Engineer: The target is a TusA family sulfurtransferase from a Candidatus Bathyarchaeota archaeon, and the binder is a nanobody.

Target sequence: MDRLILDARGKMCPWPVLLTSEKLKTIDSGALIEVIVDYPPAKENVVRFAEMKGHVVVDVKEENGQWRIIIKKS

Starting nanobody: QVQLVESGGGLVQAGGSLRLSCAASERIDSIYGMGWFRQAPGKEREFVAAILIRDGITDYADSVKGRFTISRDNNKNTISLQMNSLKPEDTAVYYCAAVSIKNYGGYDDFFPHWGQGTQVTVSS

What does the site look like?

Analyst: It spans a target loop, Gly10 to Pro14, and a helical surface where hydrophobic Trp15, Val17, Leu18 and Phe49 lie alongside charged Glu22, Lys23 and Arg48. Numbering is sequential along each chain, with no antibody scheme. All structures and outcomes here are model predictions, so experiments might show something different.

Engineer: What happens when the binder's Asp59, in CDR2, goes to Tyr?

Analyst: That candidate is far inferior by the score to the starting design, our template. Asp59 forms a salt bridge with the target's Lys11, which a neutral ring cannot replace, and the candidate has no reliable binding pose.

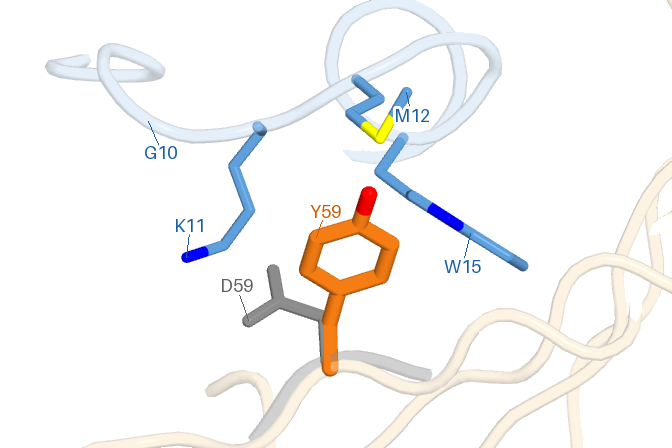
Asp59 to Tyr, overlaid on the template's pose, with the old side chain gray, the new one orange, and target Gly10, Lys11, Met12 and Trp15 blue. Throughout, dashed lines are the polar contacts of just the one model drawn; some don't hold up in repeat predictions, and the text doesn't count them.

Engineer: And Leu52 to Arg, also in CDR2?

Analyst: The modelled interaction gets weaker. Leu52 rests against the target's Trp15, and with Arg the nanobody's placement becomes uncertain. A long, charged side chain probably suits this hydrophobic spot poorly.

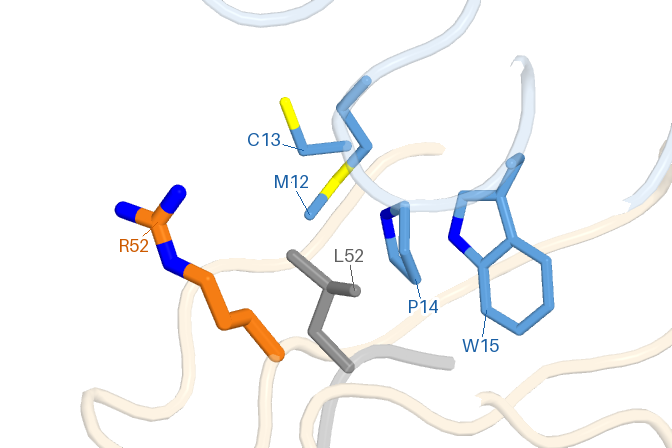
Leu52 to Arg, beside target Met12, Cys13, Pro14 and Trp15.

Engineer: What about Asp59 to Glu?

Analyst: The score is essentially unchanged, and the template keeps Asp. Glu lies against the target's Lys11 without forming the salt bridge, so retaining an acid nearby may be enough.

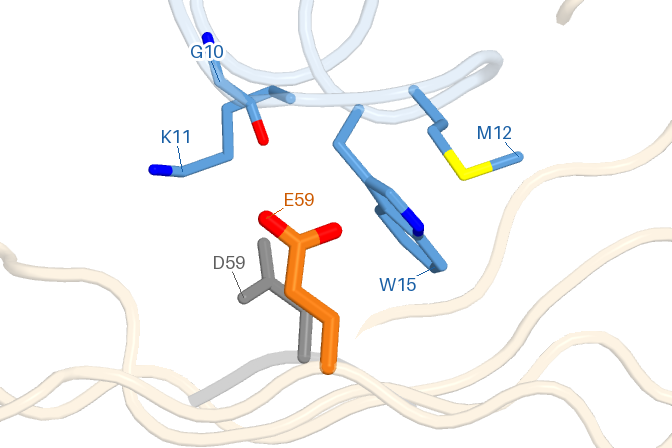
Asp59 to Glu, near target Lys11 and Met12.

Engineer: How does Gly35 to Leu, in CDR1, fare?

Analyst: It is computed to be unfavorable. Gly35 only grazes the target's Trp15, and no dependable pose emerges with Leu. Having no side chain may be what leaves room for that large ring.

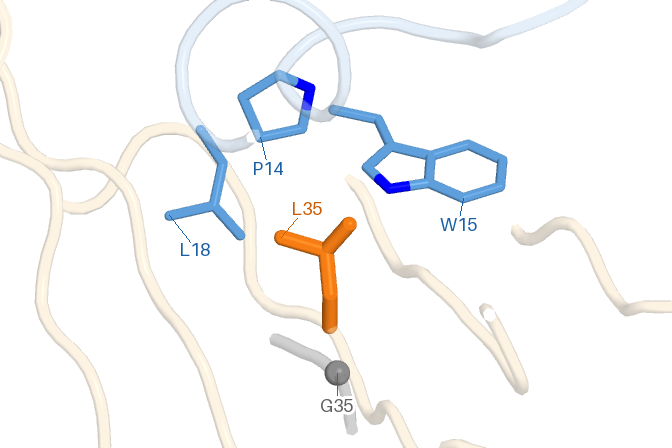
Gly35 to Leu, with target Pro14, Trp15 and Leu18.

Engineer: Suppose Leu52 to Phe comes with Asp108 to Asn in CDR3.

Analyst: The pair is inferior by the score. In the template, Leu52 meets the target's Trp15 and Asp108 brushes its Arg48. The candidate cannot be placed with confidence, and either the added bulk or the lost charge could be responsible.

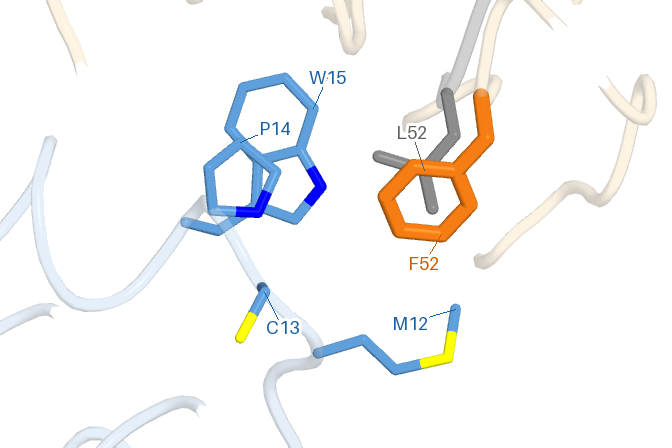
Leu52 to Phe, beside target Met12, Pro14 and Trp15.

Engineer: What of Gly33 to Ala and Gly35 to Asp in CDR1, with Phe110 to Met in CDR3?

Analyst: The modelled interaction gets much weaker, with no settled pose. Both glycines border the target's Trp15, while Phe110 covers its Pro14, Val17 and Asn45. Crowding Trp15, burying an acid or losing an aromatic ring could each hurt.

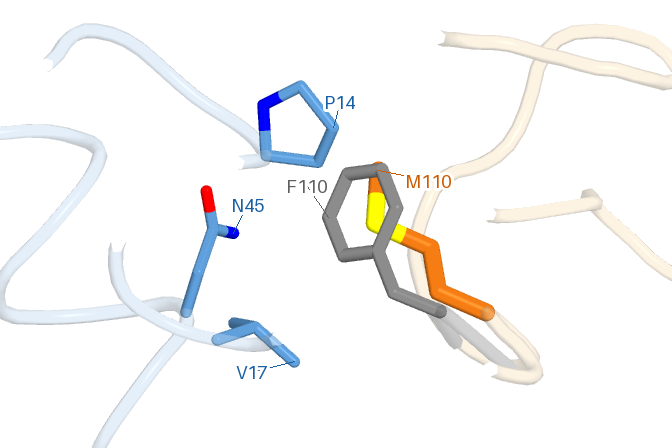
Phe110 to Met, overlaid on the template's pose, with target Pro14, Val17 and Asn45.

Engineer: And Gly33 to Asn with Pro112 to Ala, in CDR3?

Analyst: That combination is computed to be unfavorable, and its pose is uncertain. It adds a polar group near the target's Trp15 and removes a rigid ring that lies on its Leu18. The two effects cannot be separated.

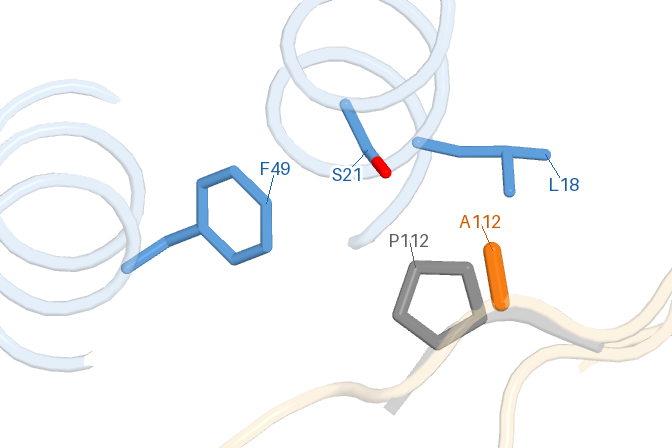
Pro112 to Ala, near target Leu18, Ser21 and Phe49.

Engineer: How about Tyr32 to Trp and Gly35 to Tyr in CDR1, plus Tyr107 to Asp in CDR3?

Analyst: By the score, it is far inferior. Tyr32 normally contacts the target's Pro14, and Tyr107 its Arg48, but no trustworthy pose remains. Filling position 35 is a plausible cause, given the result with Leu alone.

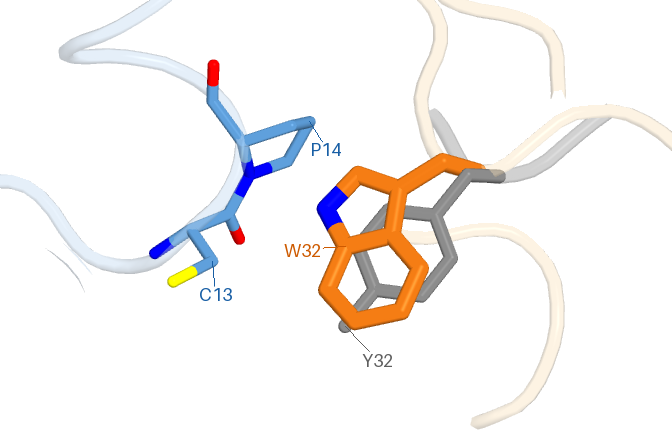
Tyr32 to Trp, overlaid on the template's pose, with target Cys13 and Pro14.

Engineer: What about Ala50 to Gly in CDR2, with Tyr107 to Arg?

Analyst: The modelled interaction gets stronger, and this becomes the template. Ala50 presses on the target's Trp15, whereas Gly hardly reaches it, and the binder's framework Phe47 now meets that ring. Arg107 puts a positive charge near the target's Arg48, where Tyr made a packing contact, which does not explain a gain. Extra room for Trp15 might, but neither mutation is tested alone.

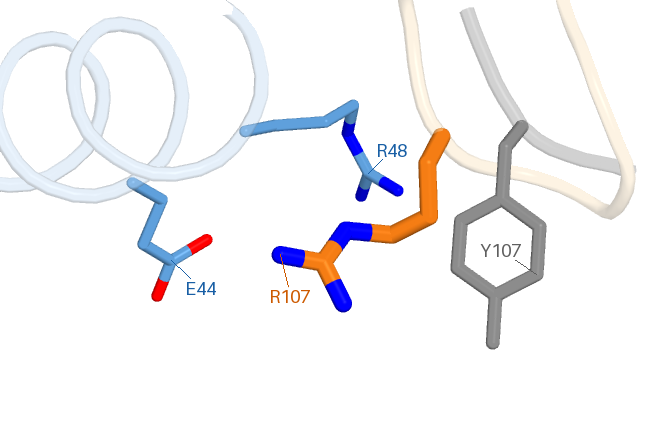
Tyr107 to Arg, with the target's Glu44 and Arg48.

Engineer: On this template, what does Asp59 to Tyr do?

Analyst: It is computed to be unfavorable. Asp59 here only skims the target's Gly10 to Met12 and Trp15, while Tyr leans on Met12. That contact evidently does not pay for the change, perhaps because an acid near the target's Lys11 helps even without a salt bridge.

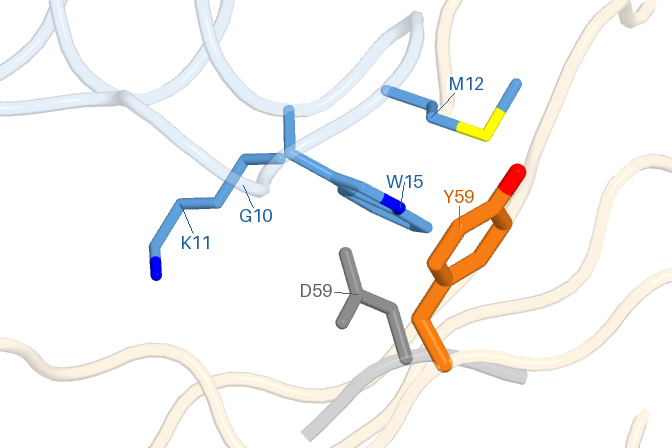
Asp59 to Tyr, near target Gly10, Lys11, Met12 and Trp15.

Engineer: And Val99 to Ala, in CDR3?

Analyst: The candidate is far superior by the score and becomes the template. Val touches the target's Pro14 and Leu18, and Ala keeps only Pro14. However, the binder's Phe37 now reaches target Trp15, and its Asp108 gains a backbone hydrogen bond to target Asn45. The smaller side chain probably lets the surrounding surfaces fit more closely.

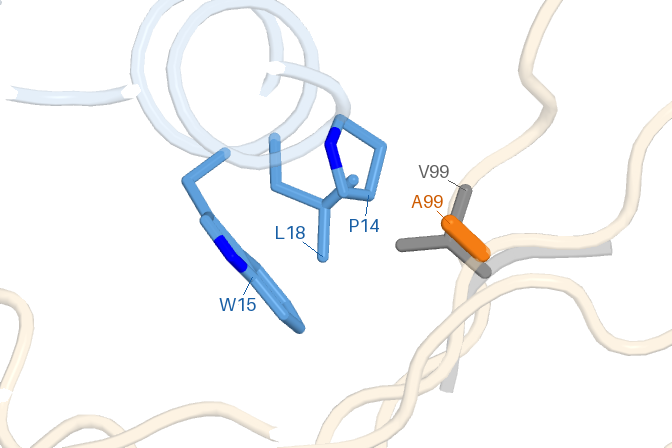
Val99 to Ala, with target Pro14, Trp15 and Leu18.

Engineer: What follows from Ile51 to Leu and Asp59 to Pro in CDR2, with Ala98 to Gly in CDR3?

Analyst: The modelled interaction gets much weaker. These positions touch the target only lightly, yet the pose shifts: the binder's Phe47, Asp108 and Phe110 lose their respective contacts with Lys11, Asn45 and Cys13. Pro and Gly alter backbone flexibility, so the damage may be indirect.

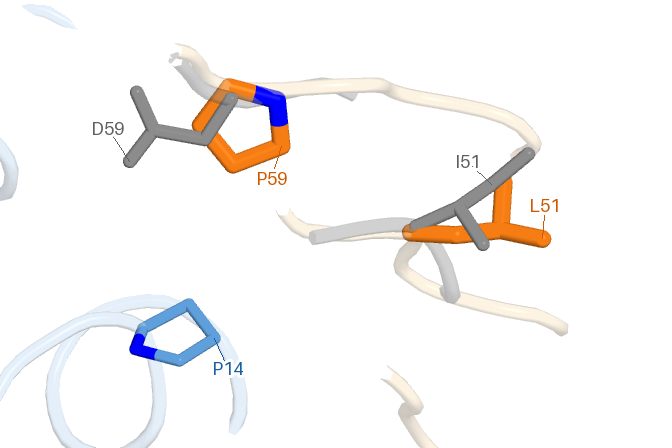
Asp59 to Pro and Ile51 to Leu, with the template overlaid on the new pose and target Pro14 drawn.

Engineer: How do Tyr32 to Phe, Gly35 to Phe and Leu52 to Val fare together?

Analyst: They are computed to be strongly unfavorable, leaving no credible pose. The original residues line the target's Cys13, Pro14 and Trp15. A ring at position 35 may again crowd Trp15, though the other mutations could contribute.

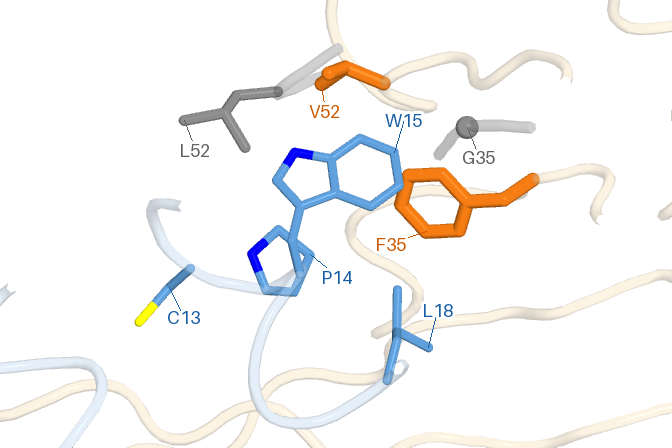
Gly35 to Phe and Leu52 to Val, around target Pro14, Trp15 and Leu18.

Engineer: Within CDR3, what about Arg107 to Tyr, Phe111 to Trp and Pro112 to Tyr?

Analyst: That candidate is far inferior by the score. Tyr107 stays against the target's Arg48, and Tyr112 makes hydrogen bonds to its backbone at Pro14 and Leu18. But Trp111 gives up Phe111's contact with target Met52, the binder's Arg45 loses its salt bridge to Glu22, and Asp108 loses its bond to Asn45. Those losses seem to outweigh the new bonds.

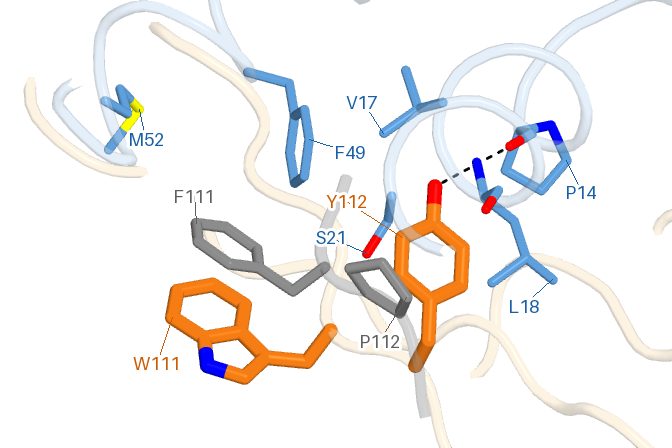
Pro112 to Tyr and Phe111 to Trp, with target Pro14, Val17, Leu18 and Met52.

Engineer: And Pro112 to Phe alone?

Analyst: The modelled interaction gets weaker. Pro sits on the target's Leu18 and Phe49, while Phe covers Val17, Leu18 and Ser21. The links to target Glu22 and Asn45 disappear again, suggesting that in this template a large ring disturbs the fit elsewhere.

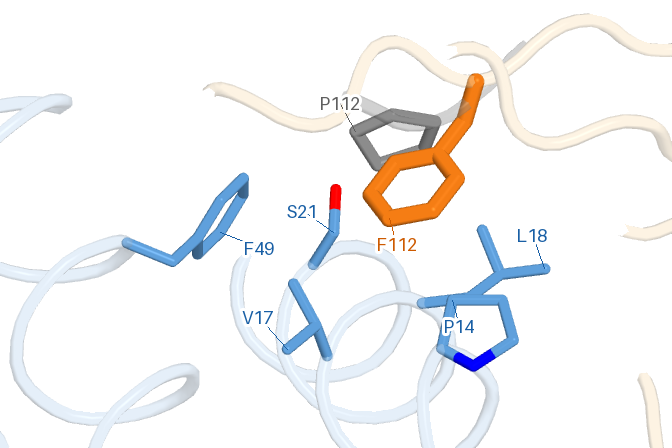
Pro112 to Phe, with target Val17, Leu18, Ser21 and Phe49.

Engineer: What about Gly35 to Leu, Leu52 to Lys and Phe110 to Leu?

Analyst: The set is computed to be highly unfavorable, and its placement is unreliable. Bulk at 35 and a positive charge at 52 echo earlier setbacks near the target's Trp15. It also removes the ring that spans target Cys13, Pro14, Val17 and Asn45, so the blame may be shared.

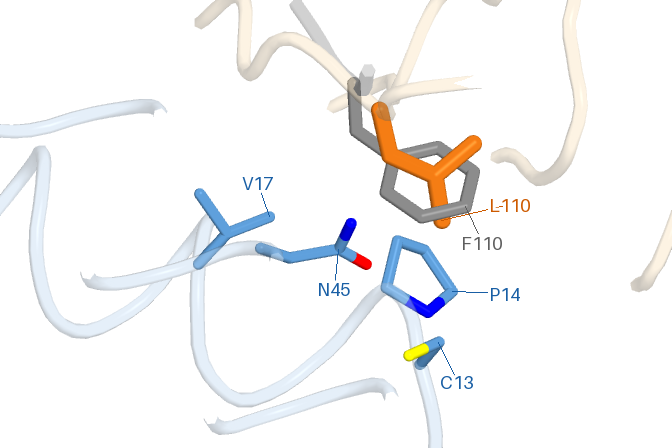
Phe110 to Leu, beside target Cys13, Pro14, Val17 and Asn45.

Engineer: With Ala99 in the template, how does Asp59 to Tyr do?

Analyst: It is far inferior by the score. Asp's light contact with the target loop and Trp15 gives way to Tyr lying against Trp15, and the binder's Trp114 loses its hydrogen bond to Glu22. Once more, aromatic contact appears a poor substitute for the acid.

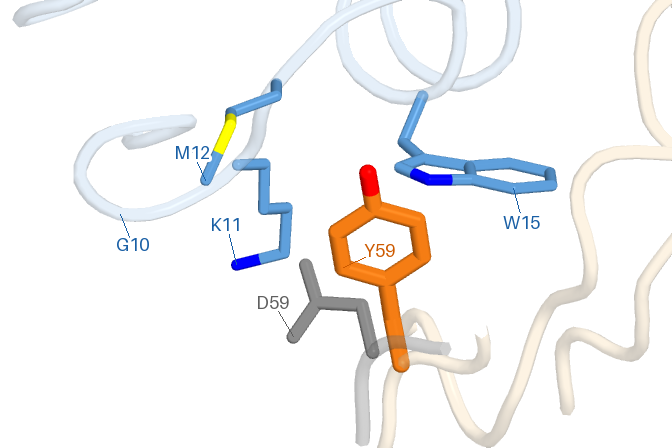
Asp59 to Tyr, beside target Lys11, Met12 and Trp15.

Engineer: What about Tyr32 to Asp, Leu52 to Ile and Pro112 to Phe?

Analyst: The modelled interaction gets stronger, making this the template. Asp32 keeps the contact with target Pro14, Ile52 settles on Met12 where Leu only skirted Cys13 to Trp15, and Phe112 reaches Phe49 as well as Val17, Leu18 and Ser21. The binder's Asp59 regains its salt bridge to Lys11, and its Ile101 meets Pro14 and Val17, although its Phe37, Arg45 and Arg107 lose some packing. Since Phe112 alone is inferior, its effect appears to depend on the accompanying mutations.

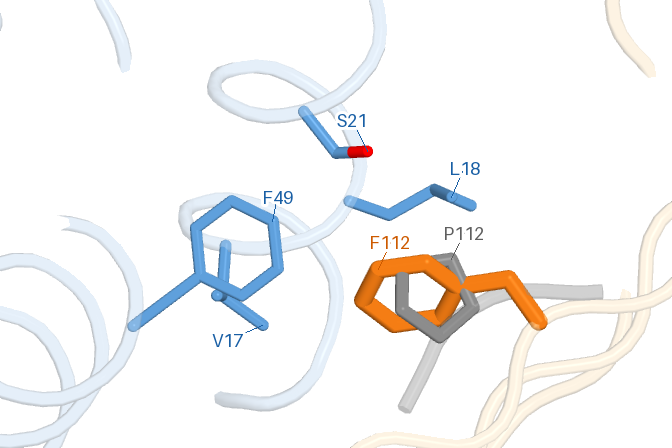
Pro112 to Phe, among target Val17, Leu18, Ser21 and Phe49.

Engineer: And Gly33 to Ile?

Analyst: It is computed to be strongly unfavorable. Ile presses on the target's Pro14 and Trp15, which Gly scarcely reaches, and several binder rings gain contacts there. But the binder's Asp32 leaves Pro14, its Ile57 leaves Met12, and the Asp59 salt bridge breaks. The added bulk may push the target loop away from those partners.

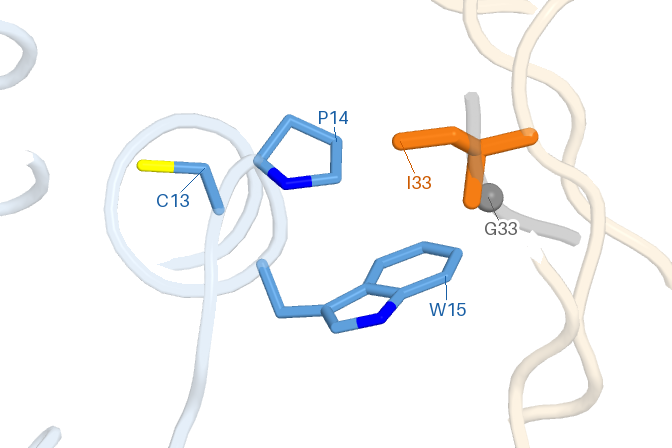
Gly33 to Ile, with target Cys13, Pro14 and Trp15.

Engineer: Which design comes out best overall?

Analyst: The one carrying Tyr32 to Asp, Ala50 to Gly, Leu52 to Ile, Val99 to Ala, Tyr107 to Arg and Pro112 to Phe. It is far superior to the start by the score, with a confidently predicted interface.

Final sequence: QVQLVESGGGLVQAGGSLRLSCAASERIDSIDGMGWFRQAPGKEREFVAGIIIRDGITDYADSVKGRFTISRDNNKNTISLQMNSLKPEDTAVYYCAAASIKNYGGRDDFFFHWGQGTQVTVSS

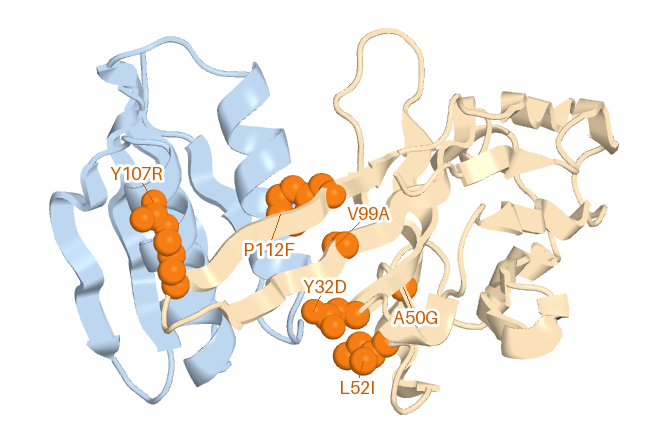
The whole final complex, with the target pale blue, the binder pale orange and side chains that differ from the start as orange spheres.

Engineer: So what does this target want from a binder?

Analyst: The predictions favor hydrophobic cover over its helices. The binder's framework Phe37, Phe47 and Trp114 cover target Trp15, Leu18 and Leu19, while CDR3's Ile101, Phe110 and Phe112 gather around target Val17. Aliphatic binder residues at 52 and 57 meet Met12. Around these, the binder's Glu44, Arg45, Asp59 and Asp108 pair with the target's Lys23, Glu22, Lys11 and Arg48, respectively.

They also favor small residues facing target Pro14 and Trp15: Gly at 33 and 35, Ala at 99, and possibly Gly at 50. They disfavor bulk at 33 or 35, a positive charge at 52, and Tyr in place of the acid at 59. A large ring at 112 is favored only in a suitable combination, so any new contact has to be weighed against what it displaces.